# Fitting a minibinder to a YdhG-like domain

How does a helical binder grip a surface that is partly oily and partly polar? This site on a YdhG-like domain-containing protein mixes tyrosine rings, methionine and prolines with charged side chains and exposed loop backbone. Covering it means displacing water while still giving polar groups partners.

Target sequence: MSSTFLTVDEYIDSLSGKAKANATIVRKIIKESAPDAEEGIFYNMPGYKLNGPLVYFASYEKHIGFYPTPSGIETFKRELAIYKSAKGSVQFPLSKPMPLKLISKIVKFRVKDNLRLRVSPS

Starting minibinder: MSSRSEASSEAVISLIEEALEFLIAMRKNDKEFERRLREMRGKSLRDQMKELIKIIKEILRDDDDLSEEDEDELQLMIDVLKDYLDD

Modelled complex:
Amino acid sequence: MSSTFLTVDEYIDSLSGKAKANATIVRKIIKESAPDAEEGIFYNMPGYKLNGPLVYFASYEKHIGFYPTPSGIETFKRELAIYKSAKGSVQFPLSKPMPLKLISKIVKFRVKDNLRLRVSPS
Amino acid sequence: MSSRSEASSEAVISLIEEALEFLIAMRKNDKEFERRLREMRGKSLRDQMKELIKIIKEILRDDDDLSEEDEDELQLMIDVLKDYLDD
């Protein structure tokens, strides 16, 4: 009934079918790419923090929304050109395979970027 | 089975409330923000999202002292709100 969540496990458990499978593997790739990141729920969606915000994702009706901050989008804009995107977001359609290698590259970049900016550890 | 990506009223309300909480905590006593908030609450959820995007864009444009973390979080709010409006 409720669509509010306290943990990413609860979020994933609320999904079914292809949405659950895709969210599960996106979660796995993020955790493998940023093993030291703190996982949680922010704005009712999965999010990851490592020396500040790192990446977020959400499951929508027909796509996964991926939110690696504007730095992540800008750095990978050429590889993301085939996807619908905005300043800090990109949409991965459920009708196509999830680009797991690209997601890993973006997450690893975000880890490197956050760790070089040791201005405000929180 | 129902999709988590569908914009339900509960999910949108939760998003809006969390965004407002963040904005209030950043630096309150913004009289224009408080007036806009009061007026916004009487509108449809769709119009509330549009107004919130407008307010956040103005903060990003006008506040030169935002930390990079705050700028990224404000941009996250804009992008997520737009995803709900386009969905």
């Amino acid at each position: 009934m409720s669509s509010t969540f306290l943990t990413v496990d609860e979020y994933i458990d609320s999904l079914s079918g292809k949405a659950k499978a895709n969210a599960t593997i996106v979660r796995k790739i993020i955790k493998e790419s940023a093993p030291d990141a703190e996982e949680g729920i922010f704005y009712n969606m999965p999010g990851y923090k490592l020396n500040g915000p790192l990446v977020y994702f959400a499951s929508y009706e027909k796509h996964i929304g991926f939110y690696p901050t504007p730095s992540g989008i800008e750095t990978f804009k050429r590889e993301l050109a085939i996807y619908k995107s905005a300043k800090g977001s990109v949409q991965f359609p459920l009708s196509k395979p999830m680009p797991l290698k690209l997601i890993s590259k973006i997450v690893k970049f975000r880890v490197k970027d956050n760790l070089r900016l040791r201005v405000s550890p929180s | 089975m129902s999709s988590r990506s569908e914009a339900s009223s509960e999910a949108v309300i939760s998003l809006i409330e969390e965004a407002l909480e963040f904005l209030i905590a950043m630096r309150k006593n913004d009289k224009e923000f408080e007036r806009r908030l009061r007026e916004m609450r009487g509108k449809s959820l769709r119009d509330q999202m549009k107004e919130l995007i407008k307010i956040i864009k103005e903060i990003l444009r006008d506040d030169d002292d935002l930390s990079e973390e705050d700028e990224d979080e404000l941009q996250l709010m804009i992008d997520v709100l737009k995803d709900y409006l386009d969905d």

The 87-residue starting binder, our first working design, meets the target with helices 1 and 4. Replacement positions always refer to the binder. All structures and outcomes come from comparing computed models, and none is measured.

## Variant 1

Would you keep R to Y at position 4, E to M at 69 and M to S at 77?

Either way; predicted binding hardly shifts, so the working design stays. Binder position 4 has no stable contact, and M69 still meets target P53. Binder S77 and E18 largely lose target Y43, but binder L15 and I16 gain packing nearby, perhaps compensating.

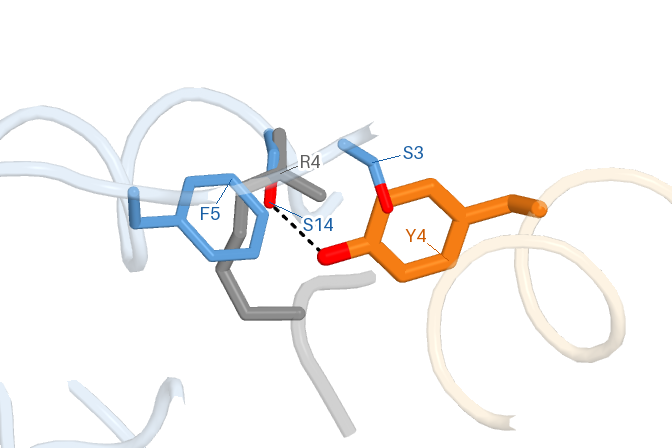
R to Y at position 4 with target S3, F5 and S14, the old binder overlaid on the new pose (old side chain gray, new orange, target blue). In every panel, a dashed line is a polar contact in that particular model; some don't hold up in repeat predictions, and the text doesn't count them.

## Variant 2

Do R to N at position 4, E to L at 18 and E to K at 69 enhance affinity?

No, predicted affinity is comparable, and none is kept. Binder L18 still rests against target Y43 without glutamate's hydrogen bond to its backbone, K69 leaves target P53, and N4 stays unengaged. Neither lost contact appears essential.

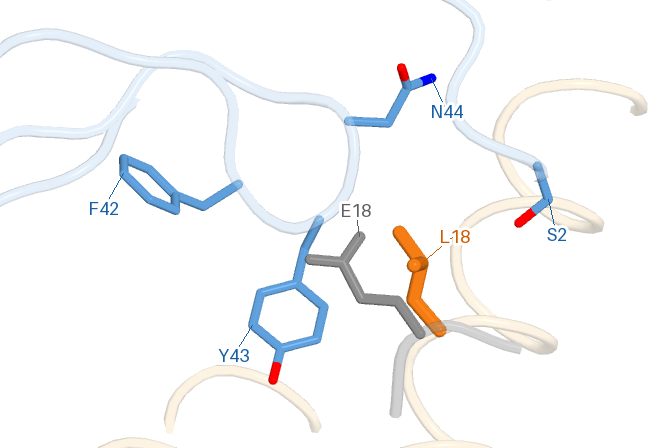
E to L at position 18, with target F42, Y43 and N44.

## Variant 3

Do S to M at position 5, A to L at 11 and Y to Q at 84 cost us anything?

No cost; modelled binding holds, and the working design stands. Binder position 11 shifts its backbone hydrogen bond from target S3 to N44 and packs there, possibly offsetting binder Q84's fainter contact with target Y60. Position 5 remains free.

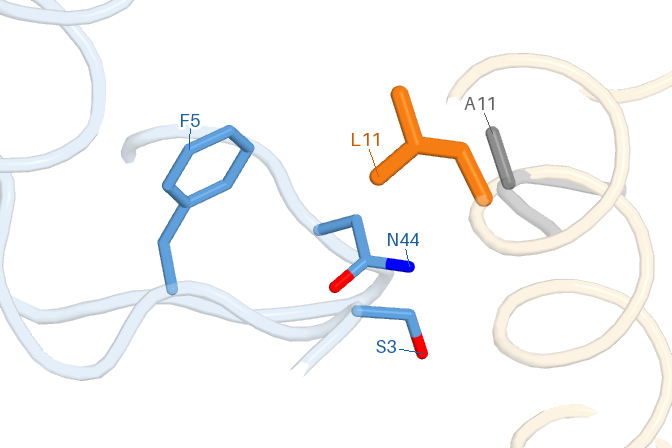
A to L at position 11, with target S3, F5 and N44.

## Variant 4

Do S to V at position 5, E to L at 18 and L to F at 76 raise binding?

They don't; they sharply lower predicted binding, and the binder cannot be placed reliably. Binder L76 ordinarily nestles among target Y43, M45, Y56 and Y67. Since positions 5 and 18 tolerate earlier changes, the likeliest cause is a rigid ring that fits this pocket poorly.

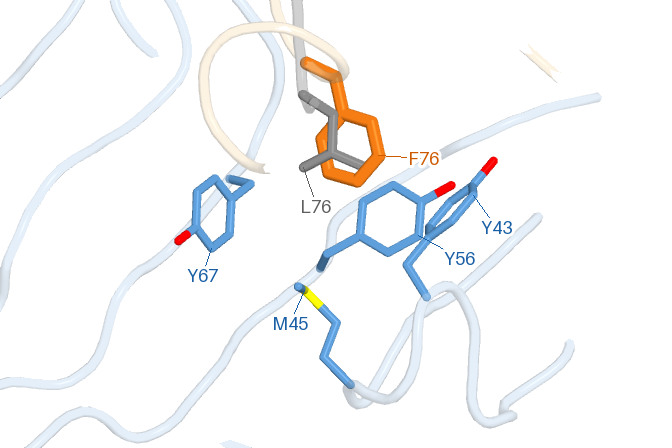
L to F at position 76, with target Y43, M45, Y56 and Y67.

## Variant 5

Would you keep E to S at position 10, D to N at 72 and D to Q at 79?

Drop them; predicted binding suffers badly. Binder D79 hydrogen-bonds to the backbone of target G88 and S89, whereas Q79 bonds only to S89, suggesting the longer side chain misfits this loop. Binder S10 also loses a hydrogen bond to target S3, and N72 moves from target T69 to P70, so blame may be shared.

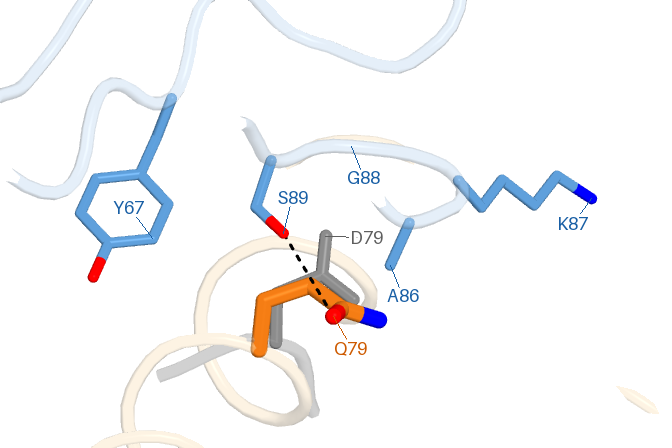
D to Q at position 79, with target Y67, G88 and S89.

## Variant 6

Is affinity enhanced by D to N at position 72, E to N at 73 and L to G at 76?

No, computed affinity is greatly diminished, with no dependable bound arrangement. In the working design, binder D72 touches target T69 and E73 hydrogen-bonds to target Y43. Glycine removes the pocket-filling leucine and may loosen helix 4, though the effects cannot be separated.

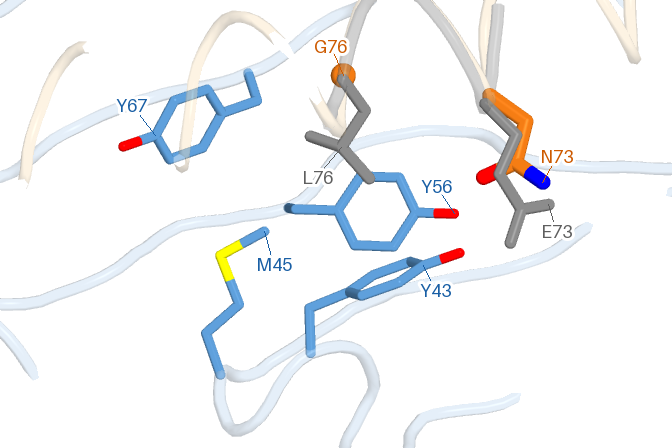
L to G at position 76 and E to N at 73, overlaid on the earlier pose with target Y43, M45, Y56 and Y67.

## Variant 7

Is there a cost to Q to I at position 75, D to E at 79 and V to L at 80?

Yes, much predicted binding is lost. Binder I75 retains target P70 and K87, but E79 bonds to the backbone of target K87 and G88 instead of G88 and S89. Binder E79 and L80 both leave target Y67, suggesting that longer side chains sit poorly here.

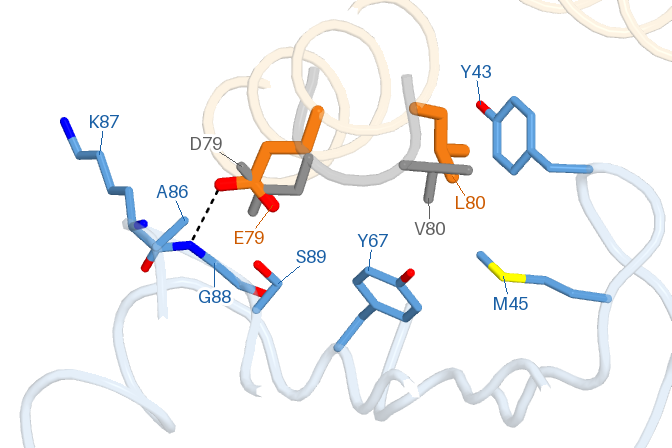
D to E at position 79 and V to L at 80, with target M45, Y67, K87 and G88.

## Variant 8

Does binding rise with E to F at position 18, E to K at 68 and L to I at 76?

It doesn't; modelled binding falls steeply. Binder K68 turns a like-charge encounter with target D113 into a salt bridge, and F18 still packs against target Y43, without the hydrogen bond. However, binder I76 retains only target Y56. Isoleucine branches nearer the backbone than leucine, which probably spoils the fit.

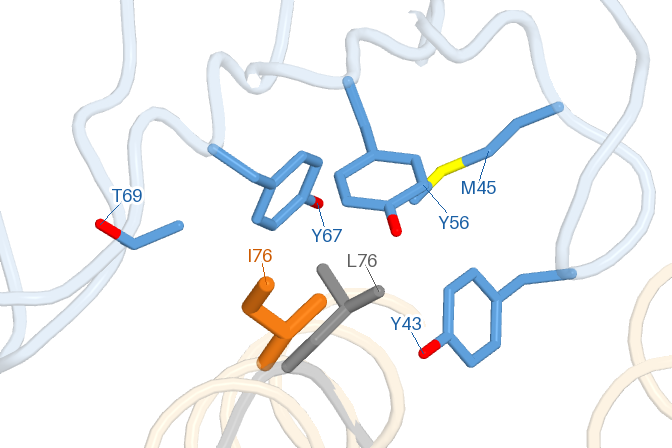
L to I at position 76, with target Y43, M45, Y56 and Y67.

## Variant 9

Would you keep A to V at position 19, E to A at 68 and D to N at 79?

Either way; predicted binding is similar, so nothing carries forward. Binder V19 gains packing against target Y43, and A68 removes the charge near target D113. Binder N79 preserves aspartate's packing and bonds to the backbone of target K87 and G88, suggesting that length matters more than charge.

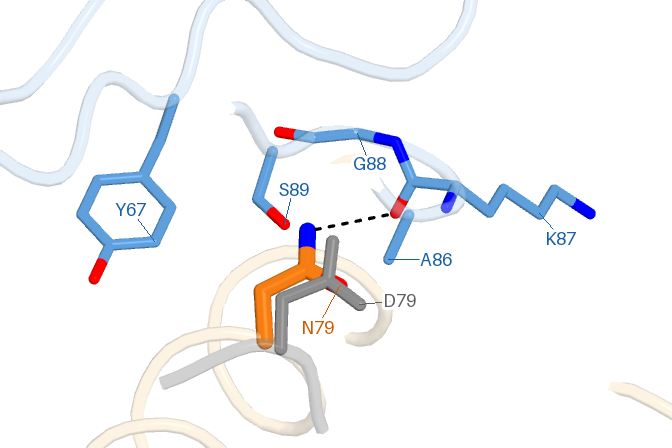
D to N at position 79, with target Y67, K87, G88 and S89.

## Variant 10

Do E to G at position 10, E to R at 68 and D to T at 86 enhance affinity?

No, expected affinity is comparable, and the working design remains. Binder G10 loses target S3, and T86 loses a glancing contact with target K84. Binder R68 lies against target L117, so relieving the apparent repulsion from target D113 seems to offer little.

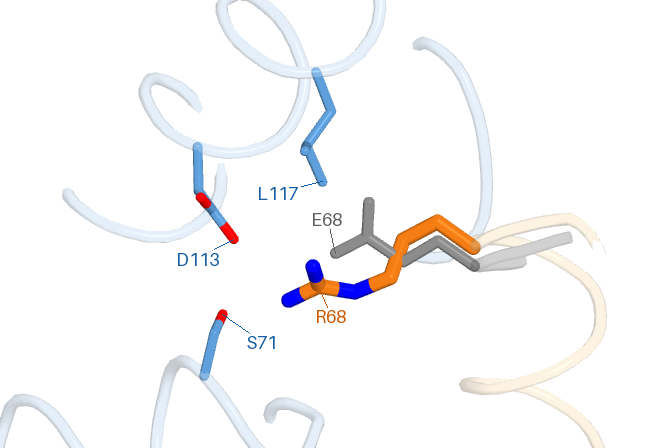
E to R at position 68, with target D113 and L117.

## Variant 11

Do S to T at position 5, E to T at 10 and Q to Y at 75 cost any binding?

No; predicted binding holds, with no gain to carry forward. Binder T5 stays free, and T10 trades a hydrogen bond to target S3 for packing. Binder Y75 meets target P70 and K87 as glutamine does, suggesting room for a ring.

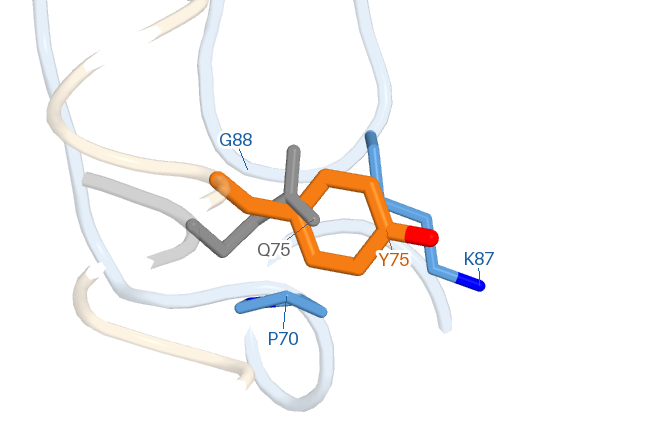
Q to Y at position 75, with target P70 and K87.

## Variant 12

Do S to A at position 3, R to Y at 4 and D to Y at 72 raise binding?

They don't; they lower predicted binding. Neither binder loop position engages the target. Binder Y72 meets target P53 instead of T69, and its bulk may nudge helix 4, where D79 loses its bond to the target S89 backbone.

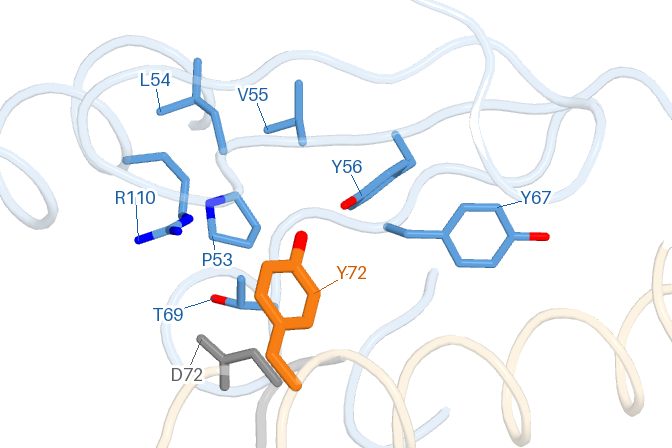
D to Y at position 72, with target P53, T69 and R110.

## Variant 13

Would you keep A to K at position 7, S to A at 14 and E to N at 69?

Keep them; predicted binding improves, making this the working design. Binder K7 gains packing and a backbone hydrogen bond with target S3, A14 settles against target N44, and N69 retains target P53. The added contacts may explain the gain, which comes although binder D79 again loses its bond to target S89.

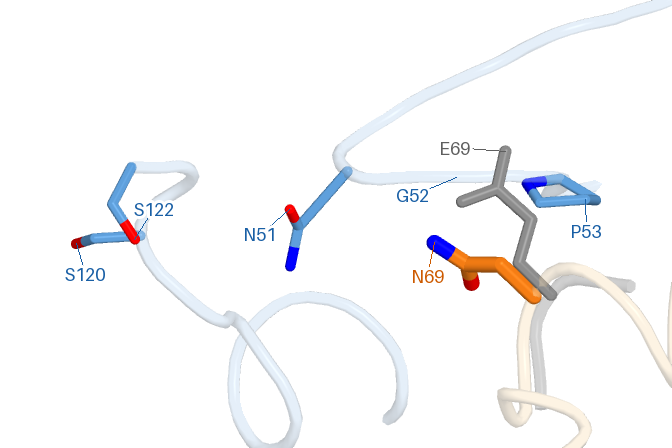
E to N at position 69, with target N51, G52 and P53.

## Variant 14

Is affinity enhanced by E to D at position 18, D to S at 72 and D to E at 79?

No, modelled affinity is much diminished. Binder D18 keeps target Y43 but loses F42, while binder S72 loses target P53 and T69. Lengthening position 79 again accompanies a large drop, although its contacts survive and do not explain it.

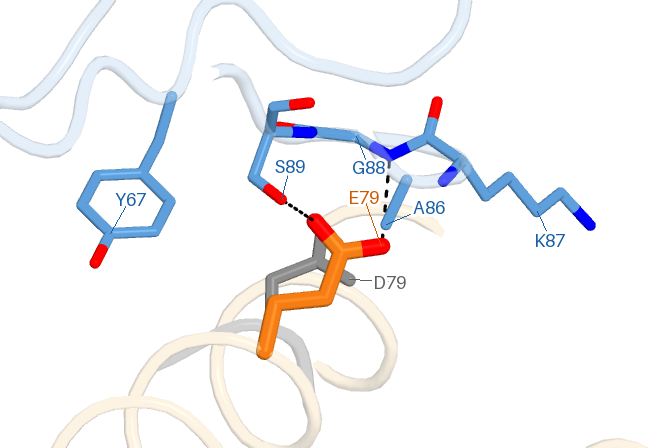
D to E at position 79, with target Y67, G88 and S89.

## Variant 15

Do K to A at position 7, E to D at 10 and L to A at 76 cost us anything?

Yes, predicted binding declines. Binder A7 and D10 give up hydrogen bonds to target S3, and A76 reaches only target Y56, probably underfilling the pocket. New links from binder E73 to target K49, P53 and Y56 may cushion the loss.

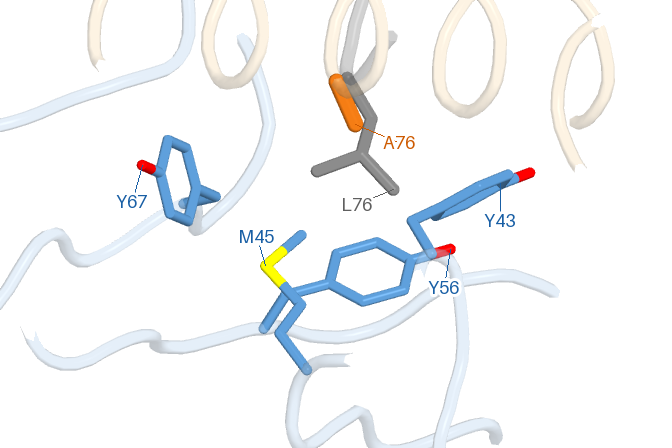
L to A at position 76, with target Y43, M45, Y56 and Y67.

## Variant 16

Does binding rise with E to A at position 10, A to L at 11 and D to N at 72?

It doesn't; computed binding falls. Binder A10 loses the hydrogen bond to target S3, L11 only grazes the target, and N72 keeps target P53 and T69. Since position 10 tolerates earlier changes, aspartate's charge at 72 may matter, but the contacts leave this unresolved.

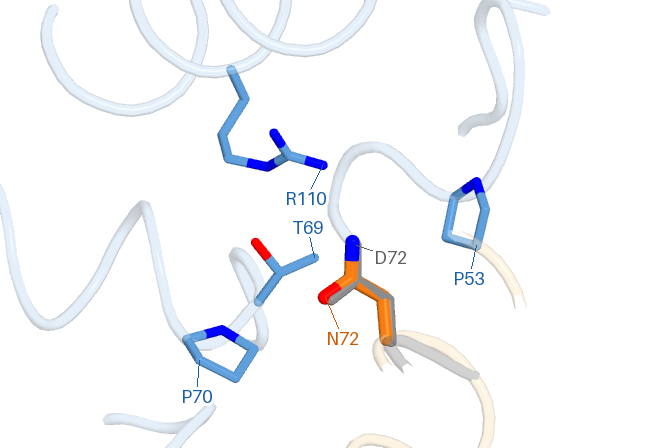
D to N at position 72, with target P53, T69 and R110.

## Variant 17

Would you keep A to Q at position 11, E to S at 18 and A to M at 19?

Keep them; predicted binding improves, and all join the working design. Binder M19 presses against target Y43, which alanine only brushes, while S18 still touches it without glutamate's hydrogen bond. Binder Q11 packs against target S3, and D79 regains its bond to the target S89 backbone. Fuller packing plausibly helps, though no replacement is tested alone.

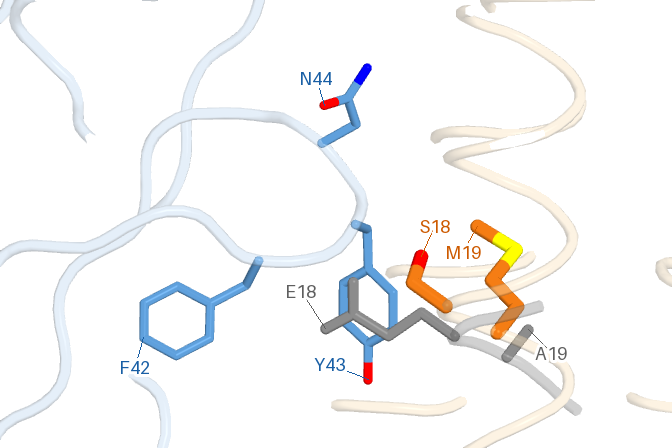
E to S at position 18 and A to M at 19, with target F42, Y43 and N44.

## What does this target want from a binder?

The best design is variant 17, which includes the replacements of variant 13 and is predicted to bind far better than the start. In its final model, binder K7 lies by target S59 and Y60 rather than S3, so that loop's role is uncertain.

Final sequence: MSSRSEKSSEQVIALIESMLEFLIAMRKNDKEFERRLREMRGKSLRDQMKELIKIIKEILRDDDDLSENDEDELQLMIDVLKDYLDD

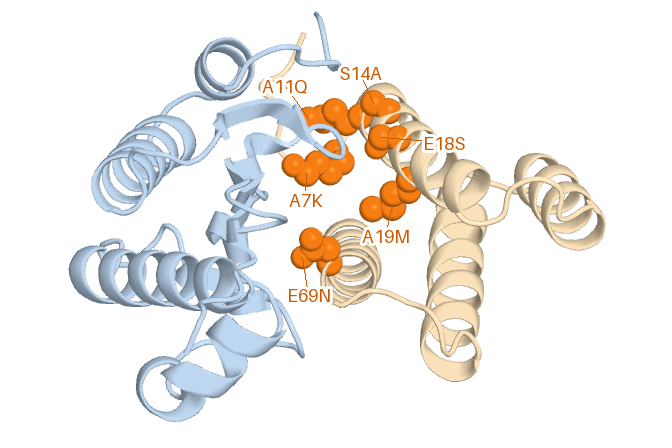
The final complex, with the target pale blue, the binder pale orange and side chains that differ from the start as orange spheres.

The predictions favor an interface carried by binder helix 4, although replacements made in groups leave each position's role an inference. Leucine at 76 suits the pocket of target Y43, M45, Y56 and Y67. A short polar residue at 79, aspartate or asparagine, suits the target loop around G88. Aspartate at 72 is worth retaining, as, on thinner evidence, are binder E73 and V80.

Predicted gains accompany added packing against target S3, Y43 and N44 from helix 1 and the preceding loop, including a small side chain at binder position 14 and a longer hydrophobic one at 19. The models discourage reshaping position 76, lengthening 79 or replacing 72, and show no benefit from changing the charge at 68.